Fitting a Minibinder to a Sheet Surface of FabZ

How does a small protein grip a stretch of β-sheet where greasy side chains lie close to charged ones? It has to displace water from the first kind without stranding the second. That was the problem at this site on FabZ, the 3-hydroxyacyl-[acyl-carrier-protein] dehydratase of Fusobacterium nucleatum. All structures and effects on binding described here were computed, and none was measured in a laboratory.

The target sequence was: MLDILEIMKRIPHRYPFLLVDRILEMDKEAQIIKGKKNVTMNEEFFNGHFPGHPIMPGVLIIEGMAQCLGVMVMENFPGKVPYFAAIENAKFKNPVKPGDTLIYDVKVDKVKRNFVKATGKTYVDDAVVAEASFTFVIADM

The starting design, a mostly helical minibinder of 87 residues, was: MRLRLTPEEARRVREIARRWIRNVPGGSGAARVLRILARGEEEVDVDDNDLAMLIAQINSYLPPGISEEERRAMLRILLEKMEEADS

Predicted structure:
């Protein structure tokens, strides 16, 4: 639905911290968004996490869900950036490795002005690999 | 944004804000919010962007003279009141 060029117009994140490749579905009425990231051996974080044993850091999966959500919500906040305020109930159910494709599935729970609360699940091959609730606040750079 | 604090929340936030403000640049958005909170009022108006900047800062470090429990209490109160705030 949205390619990387459209994603880059909507969120400020860039290499090596841009963690969503494509938007698959976005429903602004239901306030849900689904995105995709191909996880490859070329990811910079595999250099350190861990040498000889590449596992995507769980916190970066949460970051990817937040970036995916940002594609939908940040259009109302041009020139601003999201800051994490809280992450709650985070669970990491399966390790993510090079060759995996992440499907982010994120729902907005509440929006008040520049405060956003959401819940997300991330899948590989239809199995949940991570889930969390998170809050971010949107402000100037 | 209008925040509506209970009397106990206002007292607690005031005490923490008065000590926290020593650790932020005086011209910053965080400092502006901390000065307002330091008044101890139960209903306060703060700029949305300035409040978000304070929230981000509270999450980033623990300044001297503030306990971890106090940092968590302030963050919890502010996030709850932001969630409850009128549009």

Each trial changed the best binder so far, the working design, and was compared with it.

The first trial made E83W, A85D and S87E. Binder Glu83, on helix 4, formed salt bridges with target Lys110 and Lys117. In the binder's tail, Ala85 made a backbone hydrogen bond to target Lys112, and Ser87 grazed target Arg113. Predicted affinity stayed about the same, so the changes were dropped. The tryptophan lay against target Phe115 and nearby lysines, perhaps making up for the lost salt bridges and tail contacts.

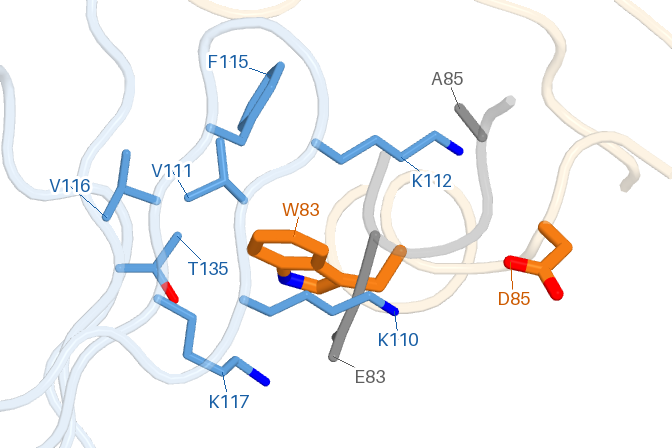
E83W and A85D are shown with target Lys110, Lys112, Phe115 and Lys117, with old side chains gray, new ones orange and target residues blue. Only one of the repeated predictions is pictured each time, with dashes for its possible hydrogen bonds; the text follows the consensus of the predictions, so the two can differ.

Next came N49D, A73E and M82F. Binder Asn49, on helix 3, hydrogen-bonded to target Asp140, Met82 touched target Phe115 and Val137, and Ala73 had no lasting contact. As modeled, the set appeared to impair binding and was discarded. No reliable pose emerged. A carboxylate beside Asp140 may have been repelled, though no change was isolated.

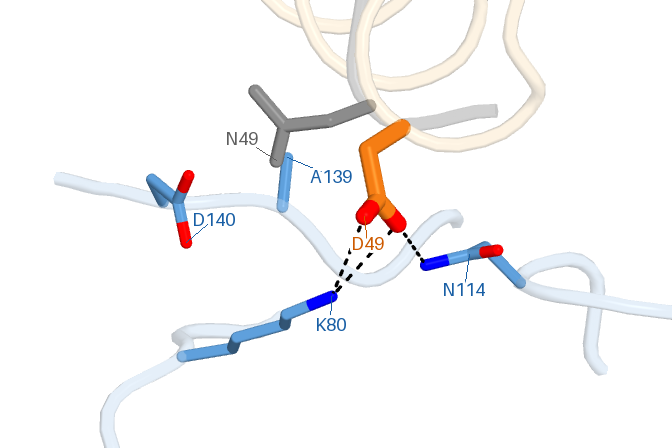
N49D is shown with target Lys80, Asn114, Ala139 and Asp140.

The third trial, L75F, altered a helix 4 leucine that only brushed target Ala85. With it, recognition was predicted to deteriorate, so leucine stayed. The binder could not be placed with confidence, possibly because the ring lacked room.

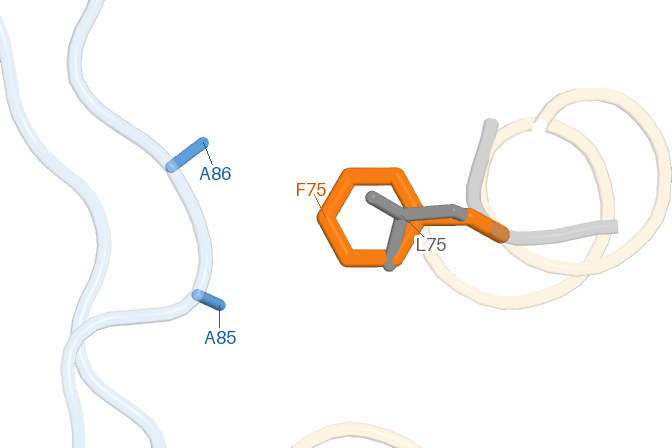
L75F is shown with target Ala85 and Ala86.

M1W then replaced the methionine opening the binder's first strand, which rested against target Arg113. This improved predicted affinity and entered the working design. The tryptophan reached target Lys112, Arg113 and Phe115 and hydrogen-bonded to Asn114. Its broad ring probably suited the phenyl group and the long carbon stems of the basic residues.

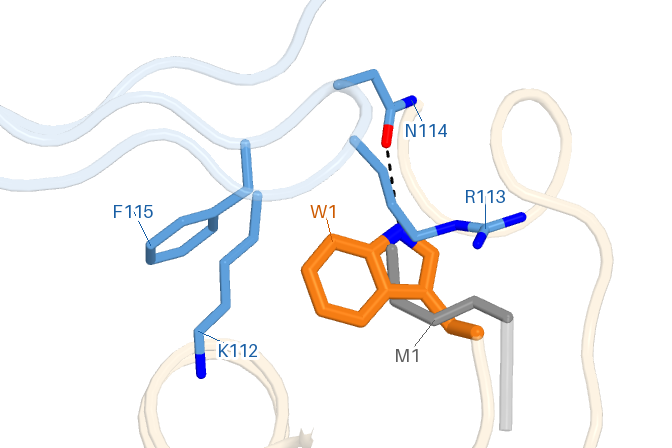
M1W is shown with target Lys112, Arg113, Asn114 and Phe115.

The fifth trial made M53L, I55V and N59F on helix 3. Met53 touched target Ala139, Ile55 touched target Ala85 and Val137, and Asn59 hydrogen-bonded to the target backbone at Phe84 and Ala85. The modeled trio appeared to enhance binding and was kept. Leu53 added target Tyr83, Val55 retained only Val137, and Phe59 covered target Phe84 through Ala86. Nonpolar packing may have outweighed the lost hydrogen bonds, but the credit belonged to the group.

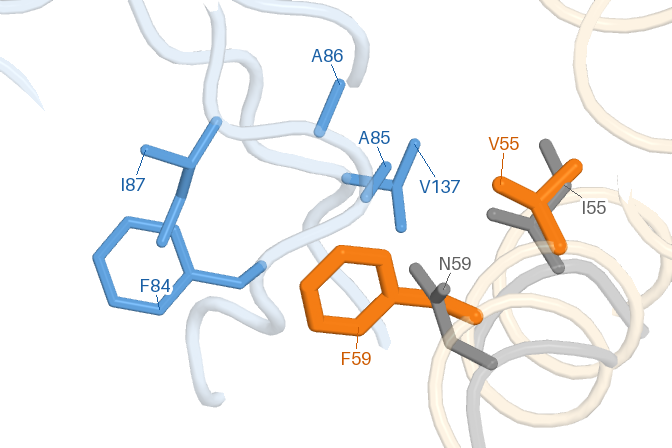
N59F and I55V are shown with target Phe84 through Ile87 and Val137.

A73S altered a helix 4 alanine with no regular target partner. Recognition was expected to continue much as before, and alanine stayed. Serine found no partner either, which probably explained the indifference.

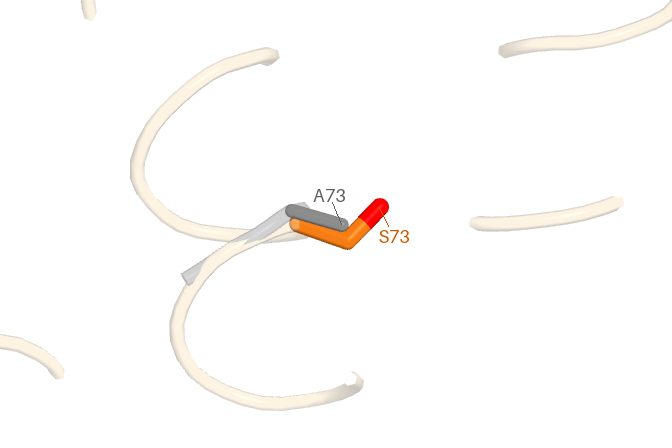
A73S is shown, with no target residue near enough to draw.

W1E exchanged the tryptophan lying across target Lys112, Arg113 and Phe115 for an acid. It weakened predicted affinity and was set aside. Glutamate touched only Arg113, suggesting that opposite charge could not substitute for a ring, even beside basic residues.

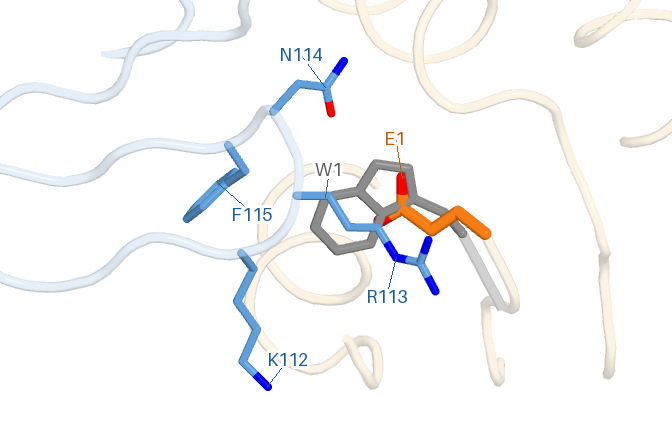
W1E is shown with target Lys112 through Phe115.

The eighth trial combined N49E, L79S and E83W. Asn49 bonded to the backbone of target Asp140, Leu79 on helix 4 touched target Ala85, and Glu83 paired with target Lys110 and Lys117. Modeled binding was severely impaired, and the set was rejected. There was no dependable pose to inspect, but shedding nonpolar contact and salt bridges while putting an acid near Asp140 could all have contributed.

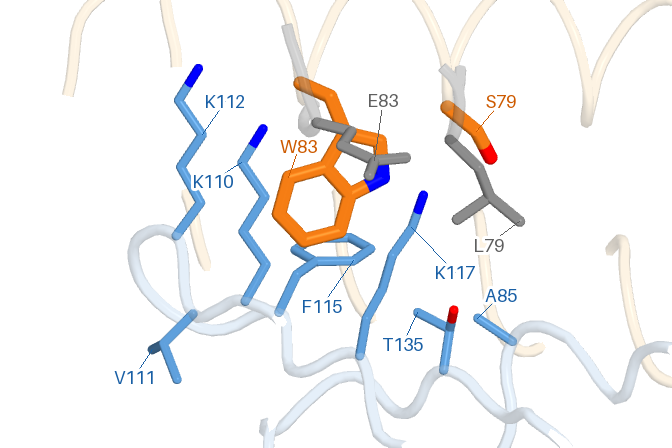
E83W and L79S are shown with target Ala85, Lys110, Phe115 and Lys117.

W1E, L79K and M82D followed. Binder Trp1 and Met82 both touched target Phe115, and Leu79 met target Ala85. Recognition was predicted to deteriorate sharply, and none was kept. The binder's placement was uncertain, plausibly because charges are costly to bury against nonpolar surface.

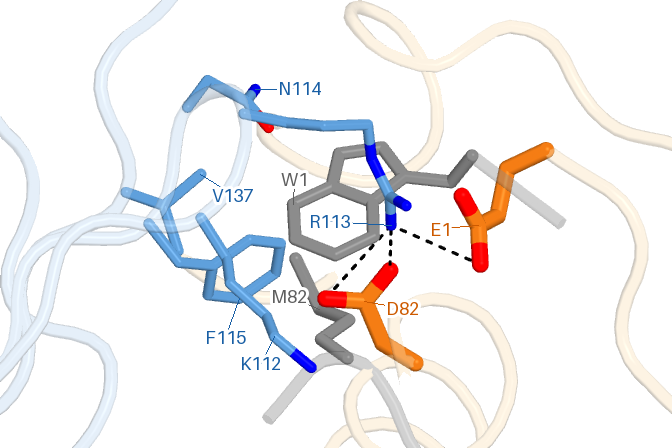
W1E and M82D are shown with target Lys112 through Phe115 and Val137.

The tenth trial made N49R alone, where asparagine sat against target Ala139 and Asp140. It greatly weakened predicted affinity, so asparagine remained. No trustworthy pose resulted. Arginine might have paired with Asp140, so the loss suggested that size and backbone hydrogen bonding mattered more here than complementary charge.

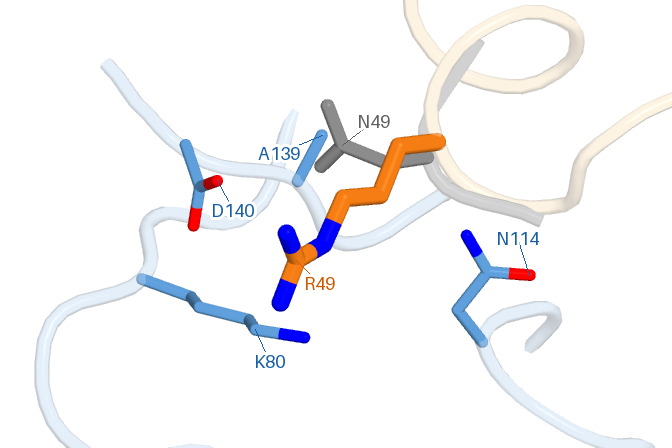
N49R is shown with target Lys80, Asn114, Ala139 and Asp140.

Then came W1M, I16L and I36A. Trp1 spanned target Lys112 through Phe115, while the isoleucines, on helices 1 and 2, lay outside the interface. The combination appeared to impair modeled binding and was dropped. Methionine reached only Arg113, and Leu16 and Ala36 made no lasting target contact. This agreed with the earlier comparison of methionine and tryptophan, though the other changes may have contributed.

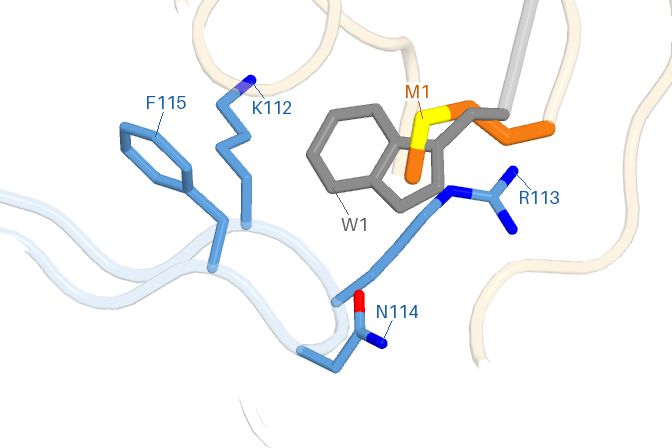
W1M is shown with target Lys112 through Phe115.

The twelfth trial made W1Q, A52Q and E84W. Trp1 held that same patch, Ala52 on helix 3 sat against target Val137, and Glu84 skimmed target Lys112. Recognition was expected to fall steeply, and the working design stood. The pose was too uncertain to interpret, but losing the ring and crowding Val137 were both plausible causes.

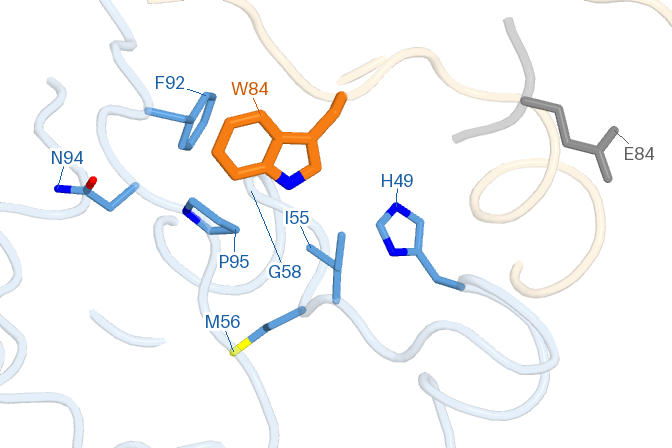
E84W is shown with target His49, Met56, Phe92 and Asn94, with the old binder laid onto the new pose.

F59V shortened the side chain covering target Phe84, Ala85 and Ala86. It left predicted affinity about as it was, and phenylalanine stayed. Valine touched only target Ala85, and binder Leu53 lost target Tyr83. The ring's wider reach was apparently dispensable.

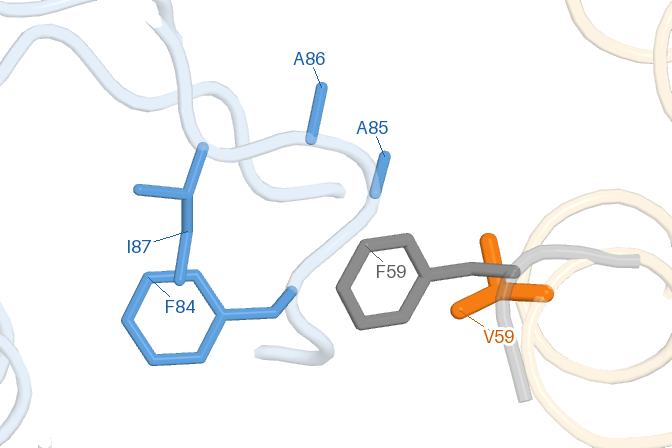
F59V is shown with target Phe84 through Ile87.

L62R changed a binder loop leucine that had no persistent target contact. In the model it appeared to enhance binding slightly, and it was carried forward. Arginine made no persistent contact either, so the contacts did not explain the gain.

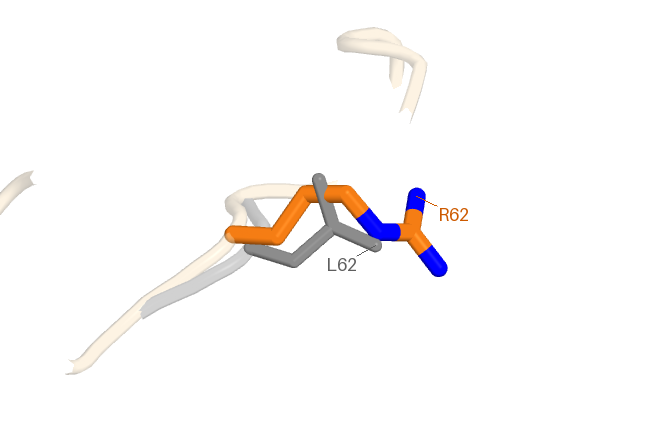
L62R is shown, with no target residue near enough to draw.

A52L enlarged the alanine facing target Val137. Recognition was predicted to deteriorate greatly, and alanine was retained. No convincing pose was found. Since leucine is also nonpolar, bulk was the likely trouble, holding the helix off the sheet.

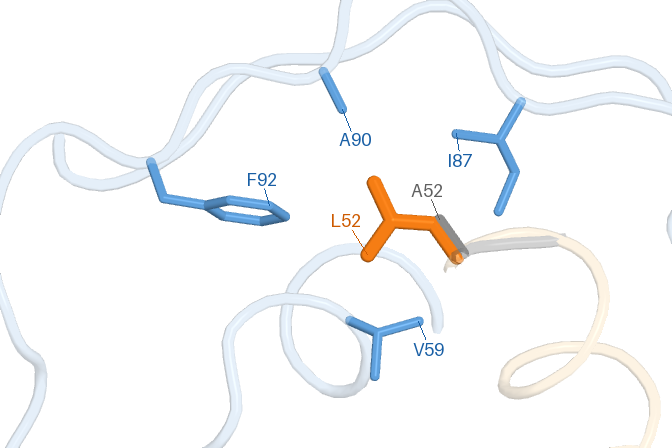
A52L is shown with target Val59, Ile87, Ala90 and Phe92, with the old binder laid onto the new pose.

The sixteenth trial made N23H, A52G and F59N. Asn23, on helix 1, had no target partner, Ala52 met target Val137, and Phe59 now spanned target Phe84 through Ile87. Modeled binding was impaired, and the set was discarded. His23 stayed out of contact, glycine only grazed the target, and Asn59 bonded to the backbone of target Phe84. Thinner nonpolar packing along helix 3 was a reasonable explanation, though the blame could not be divided.

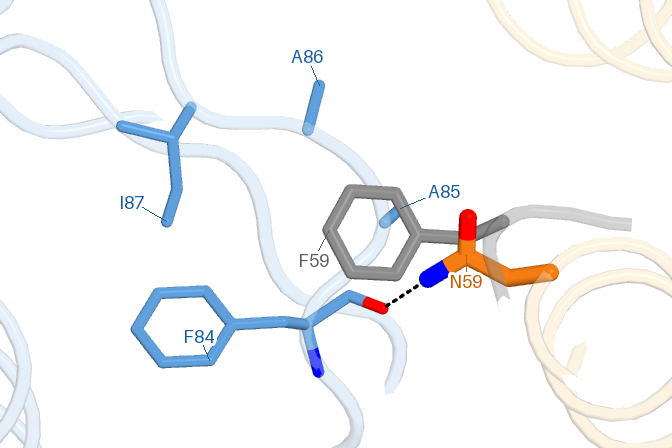
F59N is shown with target Phe84 through Ile87.

W1Y put tyrosine where tryptophan lay across target Lys112 through Phe115. Predicted affinity was essentially unchanged, and tryptophan stayed. Tyrosine rested on target Arg113 and hydrogen-bonded to Asn114 and the Lys112 backbone, suggesting that another ring with a polar group could do the job.

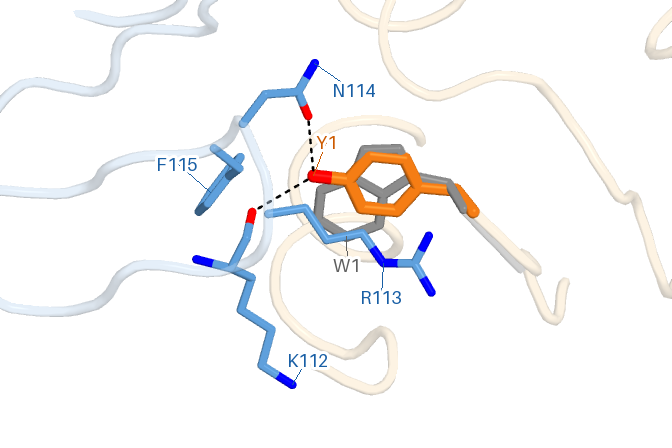
W1Y is shown with target Lys112 through Phe115.

The best design overall carried M1W, M53L, I55V, N59F and L62R. It was predicted to bind far better than the start, with moderate confidence in its interface.

Its sequence was: WRLRLTPEEARRVREIARRWIRNVPGGSGAARVLRILARGEEEVDVDDNDLALLVAQIFSYRPPGISEEERRAMLRILLEKMEEADS

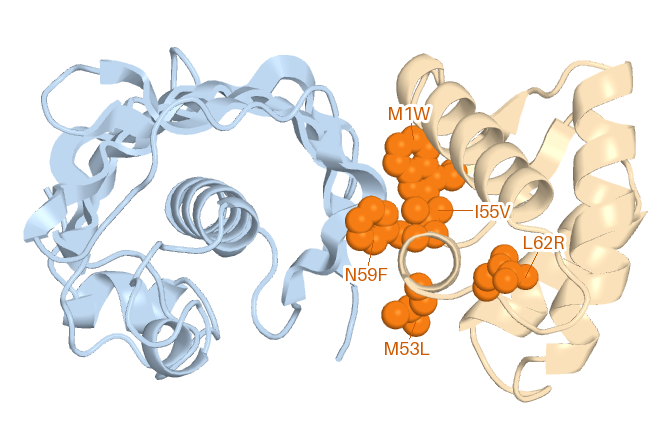
The whole final complex is shown with the target pale blue, the binder pale orange and side chains that differ from the start as orange spheres.

So what did this target want? At binder position 1, the predictions favored an aromatic ring able to hydrogen-bond, tryptophan or tyrosine, against target Arg113 and Asn114. On helix 3 they favored asparagine at 49 beside target Asp140, alanine at 52 against target Val137 and, as a group, nonpolar residues at 53, 55 and 59, with valine serving about as well as phenylalanine at 59.

On helix 4, combined changes gave more tentative support for nonpolar residues at 79 and 82, over target Ala85 and Phe115. Binder Glu83 paired with the target's lysines, although those salt bridges appeared replaceable. The predictions argued against bulk at 52, arginine and possibly acids at 49, phenylalanine at 75, losing the ring at position 1, and putting charges onto the nonpolar face of the sheet.